Target, UPF0102 protein SAMN04488090_1648 from Cytophagales (possibly a single domain): MAEHLITGEKGEDMAAFFLQKSGYEVVGRNYRSGKAEIDLIIRKNDWLIFVEVKTRSGVAFGYPESFVSPVKAALLKRAAEEYIFAVDWKGPIRFDIVSIILSRESAEIRHFEDAIP

Starting minibinder, 92 residues: MSLGRSKGHHSALKAFDDEELTRKAAEELRKAIEENSEFFKRYGARPEVSLGDGGIIYVELKAYRPLSVGVAELVFDRVFALFLAIVARLRQ

A model of the two together, with the target as the first chain:
Amino acid sequence: MAEHLITGEKGEDMAAFFLQKSGYEVVGRNYRSGKAEIDLIIRKNDWLIFVEVKTRSGVAFGYPESFVSPVKAALLKRAAEEYIFAVDWKGPIRFDIVSIILSRESAEIRHFEDAIP
Amino acid sequence: MSLGRSKGHHSALKAFDDEELTRKAAEELRKAIEENSEFFKRYGARPEVSLGDGGIIYVELKAYRPLSVGVAELVFDRVFALFLAIVARLRQ
């Protein structure tokens, strides 16, 4: 037990660390609006970026890492609108996906910019 | 030109804490990417490998045209498969 990552919480920590090393500032985590939750809210330059983090334990084969359903996308966008209003954001926004694939011997983090239509 | 839009696809790979093994893995990955150039050319991608701190290897997908997320995922899948094979060899 104890030594392998628990999907979800560890995945969000890994995503946050990766994004910070990539020059992003994390300005929010687990922002909730009704039934919607935004995993990470980050900034770089003039951009405010809403991030969906997806995690999977296992090997690379047969994973659906990048898909976000239309229902999920709509919920994320409504939660983002509430955040934008709350902080009076006037600049550009973006929706990204971070996918994390964990295996016993290695890890991969993928960042897809502007990935939620 | 559409200002304010960005479509970049990046990944980070980690298997070793040791910096020398990480550097060797990165060098072997570059070679493997070149050896598989026909696959990457078919999908319009040029994966570029750079070395980070803390045993991390960065991969950026360069492309002549923006890659869809689906294509980028296929390209990253091939890169990760090459990486896992390298890791397996280096751990022996």

The site centred on the target strand A107–F112, its flanking loops and the helix bearing F18. The binder's first strand paired with the target strand through backbone hydrogen bonds, while its second helix lay against the target's E108, R110 and F112. All mutations were in the binder. The structures and outcomes below were computed with a predictive model, not measured, and real binding may differ.

## Step 1

With H10->K + F80->H in place, predicted binding rose. K10 kept the backbone pairing with target H111 but lost a hydrogen bond to E113. H80 packed against target E108, as phenylalanine had, and added a hydrogen bond to it. A polar ring plausibly suited this carboxylate better, although the two mutations were not separated. Both were carried forward.

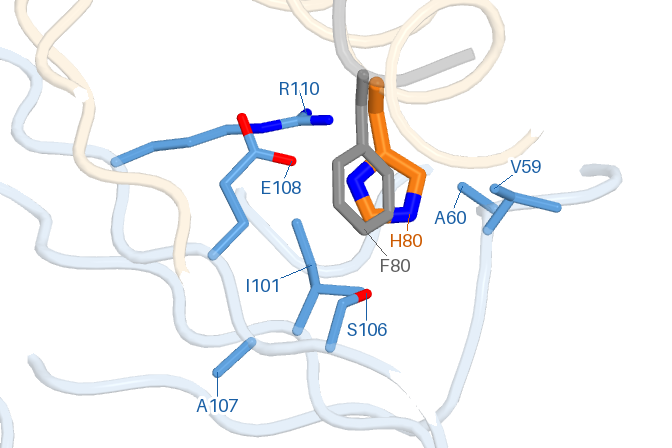
F80->H near target E108 and R110, with the old side chain gray, the new one orange and target residues blue. Only one of the repeated predictions is pictured each time, with dashes for its possible hydrogen bonds; some don't hold up in repeat predictions, and the text doesn't count them.

## Step 2

With R5->E + K7->Q in place, the target was predicted to be engaged about as well as by the best design so far. Position 5 had no lasting contact with either charge, and position 7 still only grazed target E113. The pair was not kept.

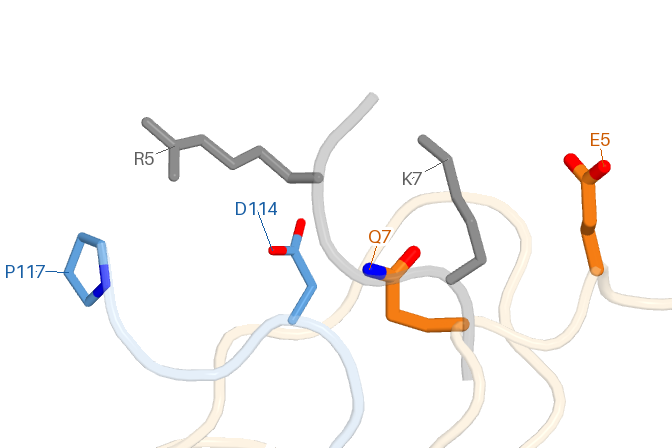
R5->E and K7->Q, with target D114 and P117.

## Step 3

Following S6->A + S11->D + L13->G, predicted binding was greatly reduced, and the binder could not be placed reliably. S11 had rested on target R110 and L13 on E108, while S6 was peripheral. Aspartate and glycine both favour strands poorly, so they may have undermined the pairing.

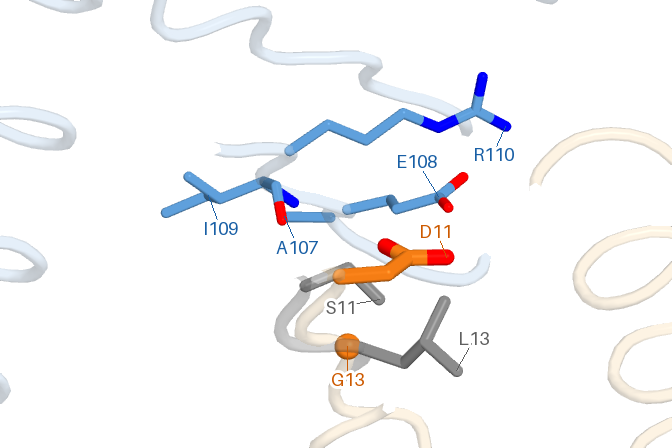
S11->D and L13->G, with target A107 through R110.

## Step 4

The S6->N + H80->D + R91->M variant was expected to lose much of its affinity, and no dependable complex emerged. D80 would bring a negative charge beside target E108, and M91 could not form arginine's salt bridge with target E105. Either could have hurt along this acidic stretch.

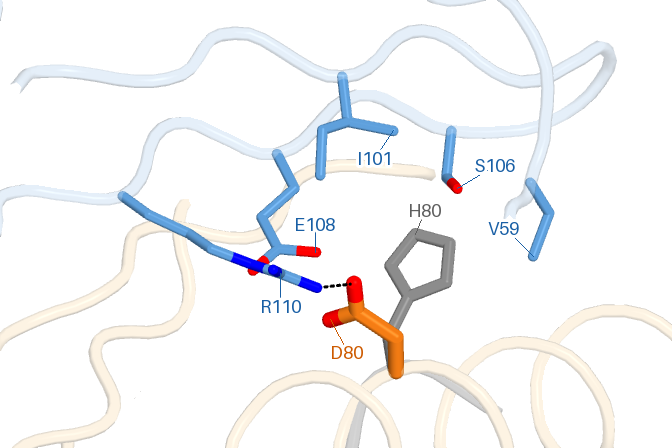
H80->D, with target S106, E108 and R110.

## Step 5

In the model, R5->H + H9->Y + F76->W looked like a worse binder than the best design so far. H5 brushed target D114, and Y9 still packed on F112. W76 stayed against target R110 and F112, and its backbone gained a hydrogen bond to R110. These contacts did not explain the decline.

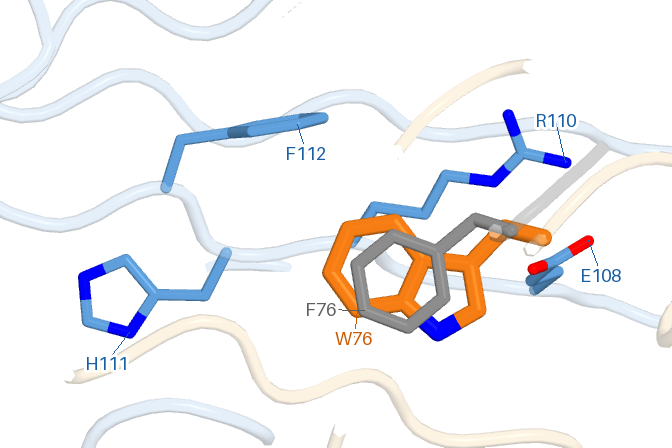
F76->W, with target R110, H111 and F112.

## Step 6

Once Y58->Q + F76->W + D77->N was introduced, the predicted interaction weakened. Q58 lost tyrosine's packing on target F18, and N77 reduced a salt bridge with target R110 to a hydrogen bond. W76 behaved as before. The lost aromatic contact and charge pair were both plausible causes.

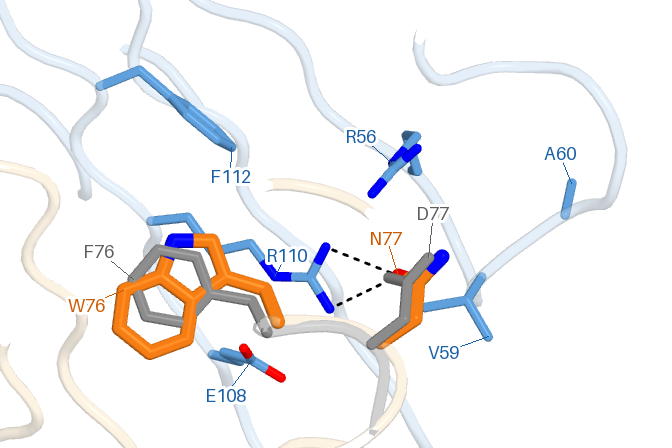
F76->W and D77->N, with target E108, R110 and F112.

## Step 7

With S11->V + V69->A + E73->Q in place, computed binding rose. Valine, which favours strands, extended the packing at position 11 from target R110 to E108. A69 kept target F112 and A115 and also touched F67. Q73 gave up packing on target P64 but hydrogen-bonded to R110 as well as S66. All three were carried forward, their individual contributions unresolved.

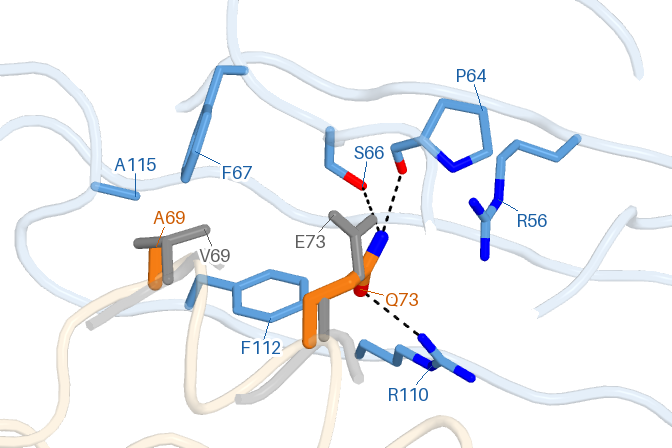
E73->Q and V69->A, with target S66, F67, R110 and F112.

## Step 8

With K10->T + A69->V + G70->E in place, modelled engagement roughly matched the best design so far. T10 preserved the backbone bond to target H111. Positions 69 and 70 lost touch with target F67, while binder I56 gained packing on F18. The level result suggested that alanine at 69 was not essential. The variant was set aside.

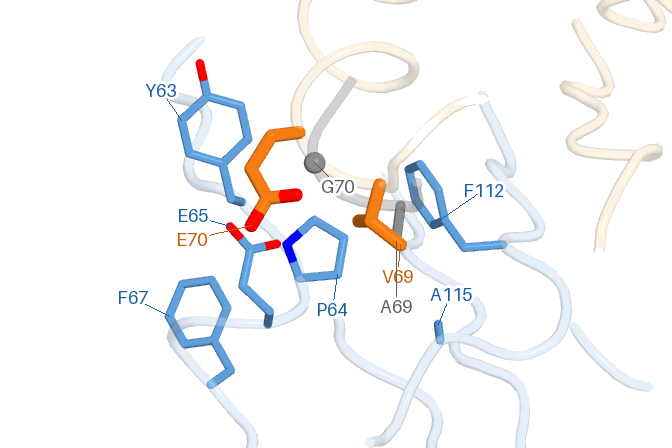
A69->V and G70->E, with target F67, F112 and A115.

## Step 9

Following K7->T + K10->L + A12->V, predicted binding was sharply reduced and the binder's placement became uncertain. K7 had packed on target D114, and K10 had paired with H111. A12 had paired with target I109 while packing against F18, so a branched side chain may have crowded that spot, though it was never tested alone.

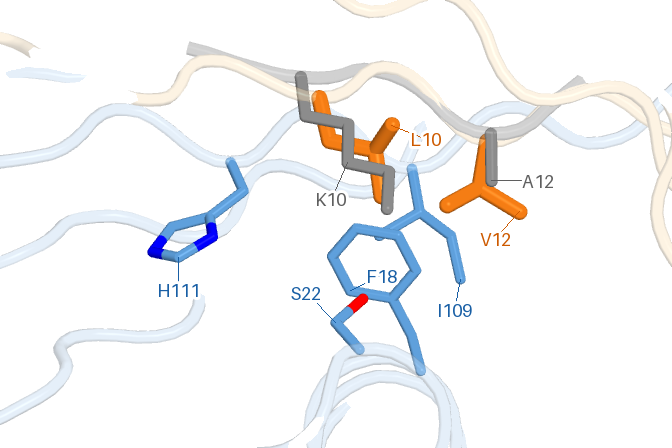
K10->L and A12->V laid onto the earlier design's pose, with target F18, I109 and H111.

## Step 10

The G54->D + Q73->E + V79->I variant was predicted to gain affinity. D54 formed a salt bridge with target K21, where glycine had made no steady contact. E73 lost the hydrogen bond to target R110 but packed along P64–S66 and bonded to the backbone of E65 and S66. These gains apparently outweighed having binder E73 and D77 near the like-charged target E65. Position 79 stayed off the interface. All three were carried forward.

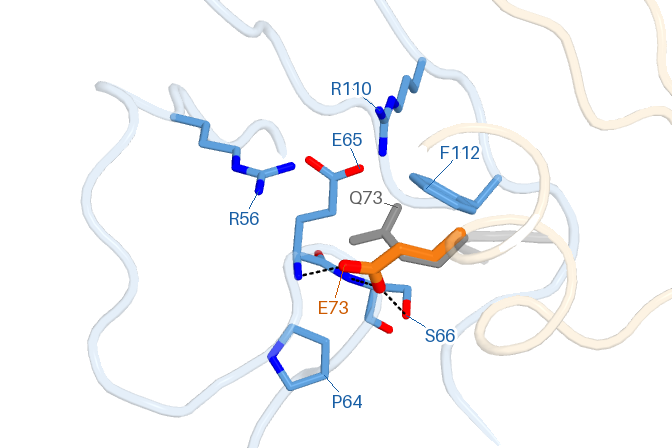
Q73->E, with target P64, E65, S66 and R110.

## Step 11

The L13->K + K14->I + V87->H variant was modelled as a worse binder than the best design so far. The strand slipped by one residue: V11 replaced K10 opposite target H111, and K13 paired with I109 while contacting F18 and S22. I14 packed on target E108 instead of pairing with A107, and H87 packed on E105. The new register seemed less favourable.

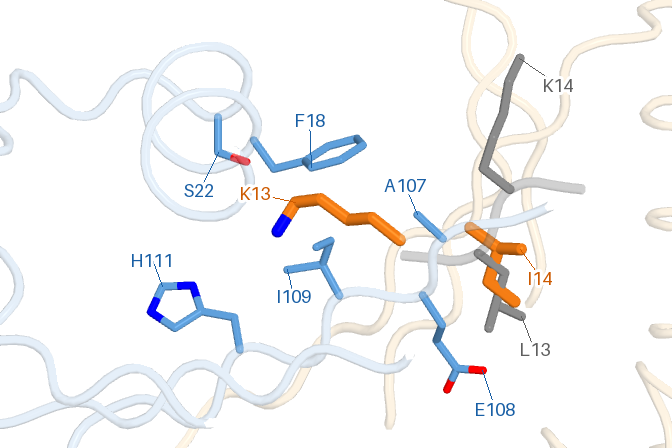
L13->K and K14->I, with the old binder laid onto the new pose beside target F18, S22, E108 and I109.

## Step 12

Once K7->H + K10->H was introduced, the computed interaction weakened. H7, like lysine, only skimmed target E113. H10 kept its backbone pairing and added packing on target F18 and H111 and a hydrogen bond to S22, while binder E73 stopped packing on S66. The added contacts thus brought no net benefit, for reasons that were unclear.

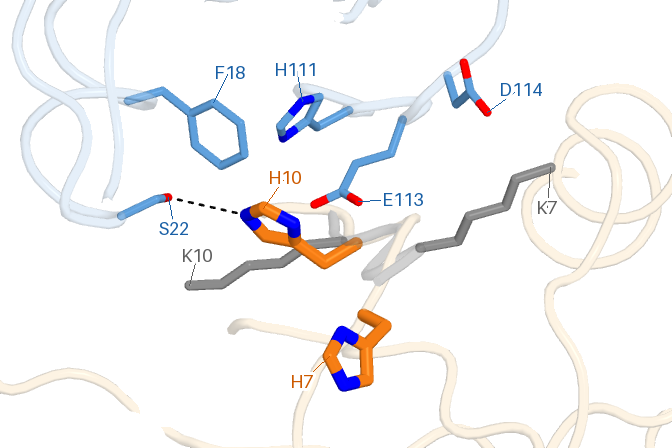
K10->H and K7->H, with target F18, S22, H111 and E113.

## Step 13

With F76->Y + R91->K in place, predicted binding fell steeply. Y76 retained phenylalanine's contacts and added a hydrogen bond to the backbone of target H111, while binder E73 lost its packing on S66. The shorter K91 hardly reached target E105, forfeiting arginine's salt bridge and backbone hydrogen bond. That was the clearest loss, although tyrosine may have shared the blame.

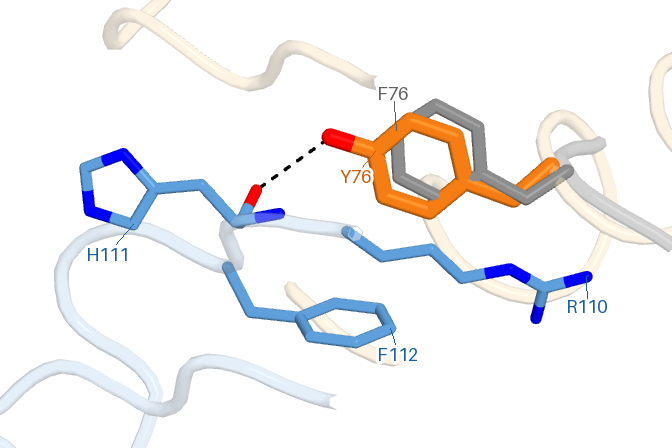
F76->Y, with target R110, H111 and F112.

## Step 14

With R5->K + A15->M in place, the target was predicted to be engaged far worse than by the best design so far. Position 5 remained out of contact. Alanine had packed on target S106, whereas M15 only brushed E105 and S106, suggesting a poor fit for a long side chain. Binder E73 again lost its packing on target S66.

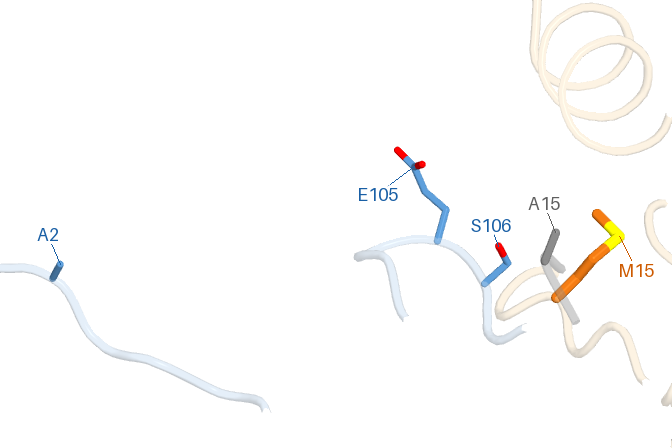
A15->M, with target E105 and S106.

## Step 15

Following K7->R + K10->Y + D17->A, modelled binding was greatly reduced. R7 remained marginal, Y10 kept the pairing with target H111, and position 17 stayed clear of the target. Binder F16 gained contacts with target R104 and E105, while R91 lost its bond to the E105 backbone. This exchange did not readily account for so large a drop.

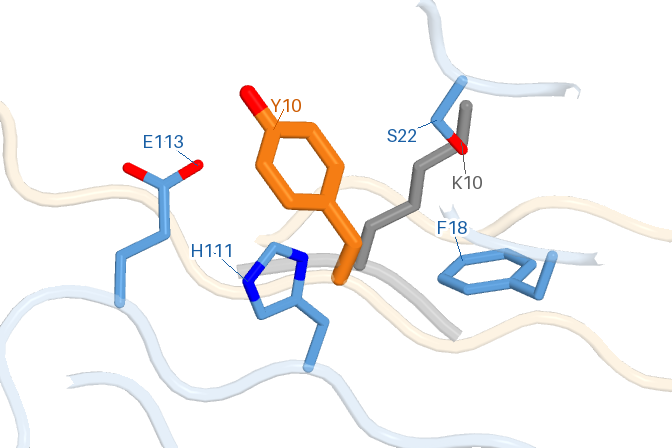
K10->Y, with target F18, S22 and H111.

## Step 16

The R5->H + K14->M + H80->S variant was expected to lose affinity. H5 made no lasting contact. M14 kept the pairing with target A107 and added packing on A2, and binder F16 again met R104 and E105. S80 still hydrogen-bonded to target E108 but no longer packed on it, suggesting that histidine's ring mattered too.

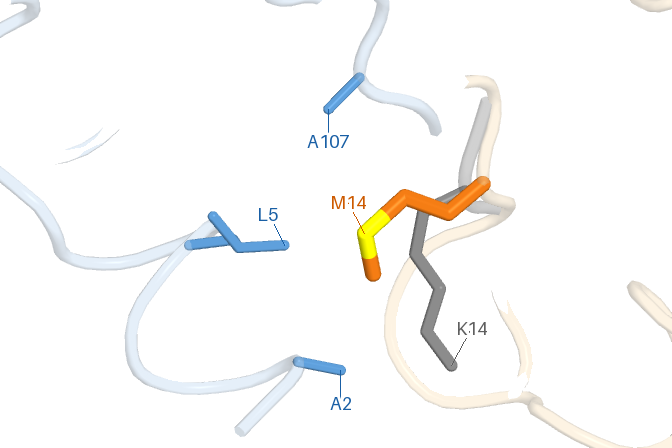
K14->M, with target A2, L5 and A107.

## The resulting design

The best design overall came from step 10 and carried H10->K + S11->V + G54->D + V69->A + V79->I + F80->H. It had a confidently modelled interface and was predicted to bind far better than the start.

Final sequence: MSLGRSKGHKVALKAFDDEELTRKAAEELRKAIEENSEFFKRYGARPEVSLGDDGIIYVELKAYRPLSAGVAELVFDRIHALFLAIVARLRQ

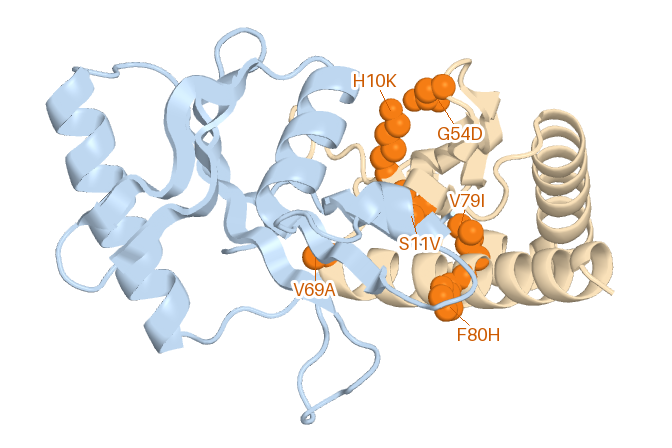
The final complex, with the target pale blue, the binder pale orange and side chains differing from the start as orange spheres.

Although mutations were always tested in groups, the predictions favoured a binder strand held in register, with positions 10, 12 and 14 paired to target H111, I109 and A107. Valine at 11 and leucine at 13 packed over the target's side chains, alanine suited 12 and 15, and lysine or threonine served at 10. Around the strand, the preferred design covered target F18 with Y58, and target F112 with H9, A69, A72 and F76, while E73 hydrogen-bonded to the loop at S66. It matched the target's charges with D54 at K21, D77 at R110 and R91 at E105, and used H80 both to pack on and to hydrogen-bond with E108.

The predictions disfavoured variants with poor strand formers at 11 and 13, larger residues at 12 or 15, tryptophan or tyrosine at 76, aspartate or serine at 80, or lost salt bridges at 77 or 91.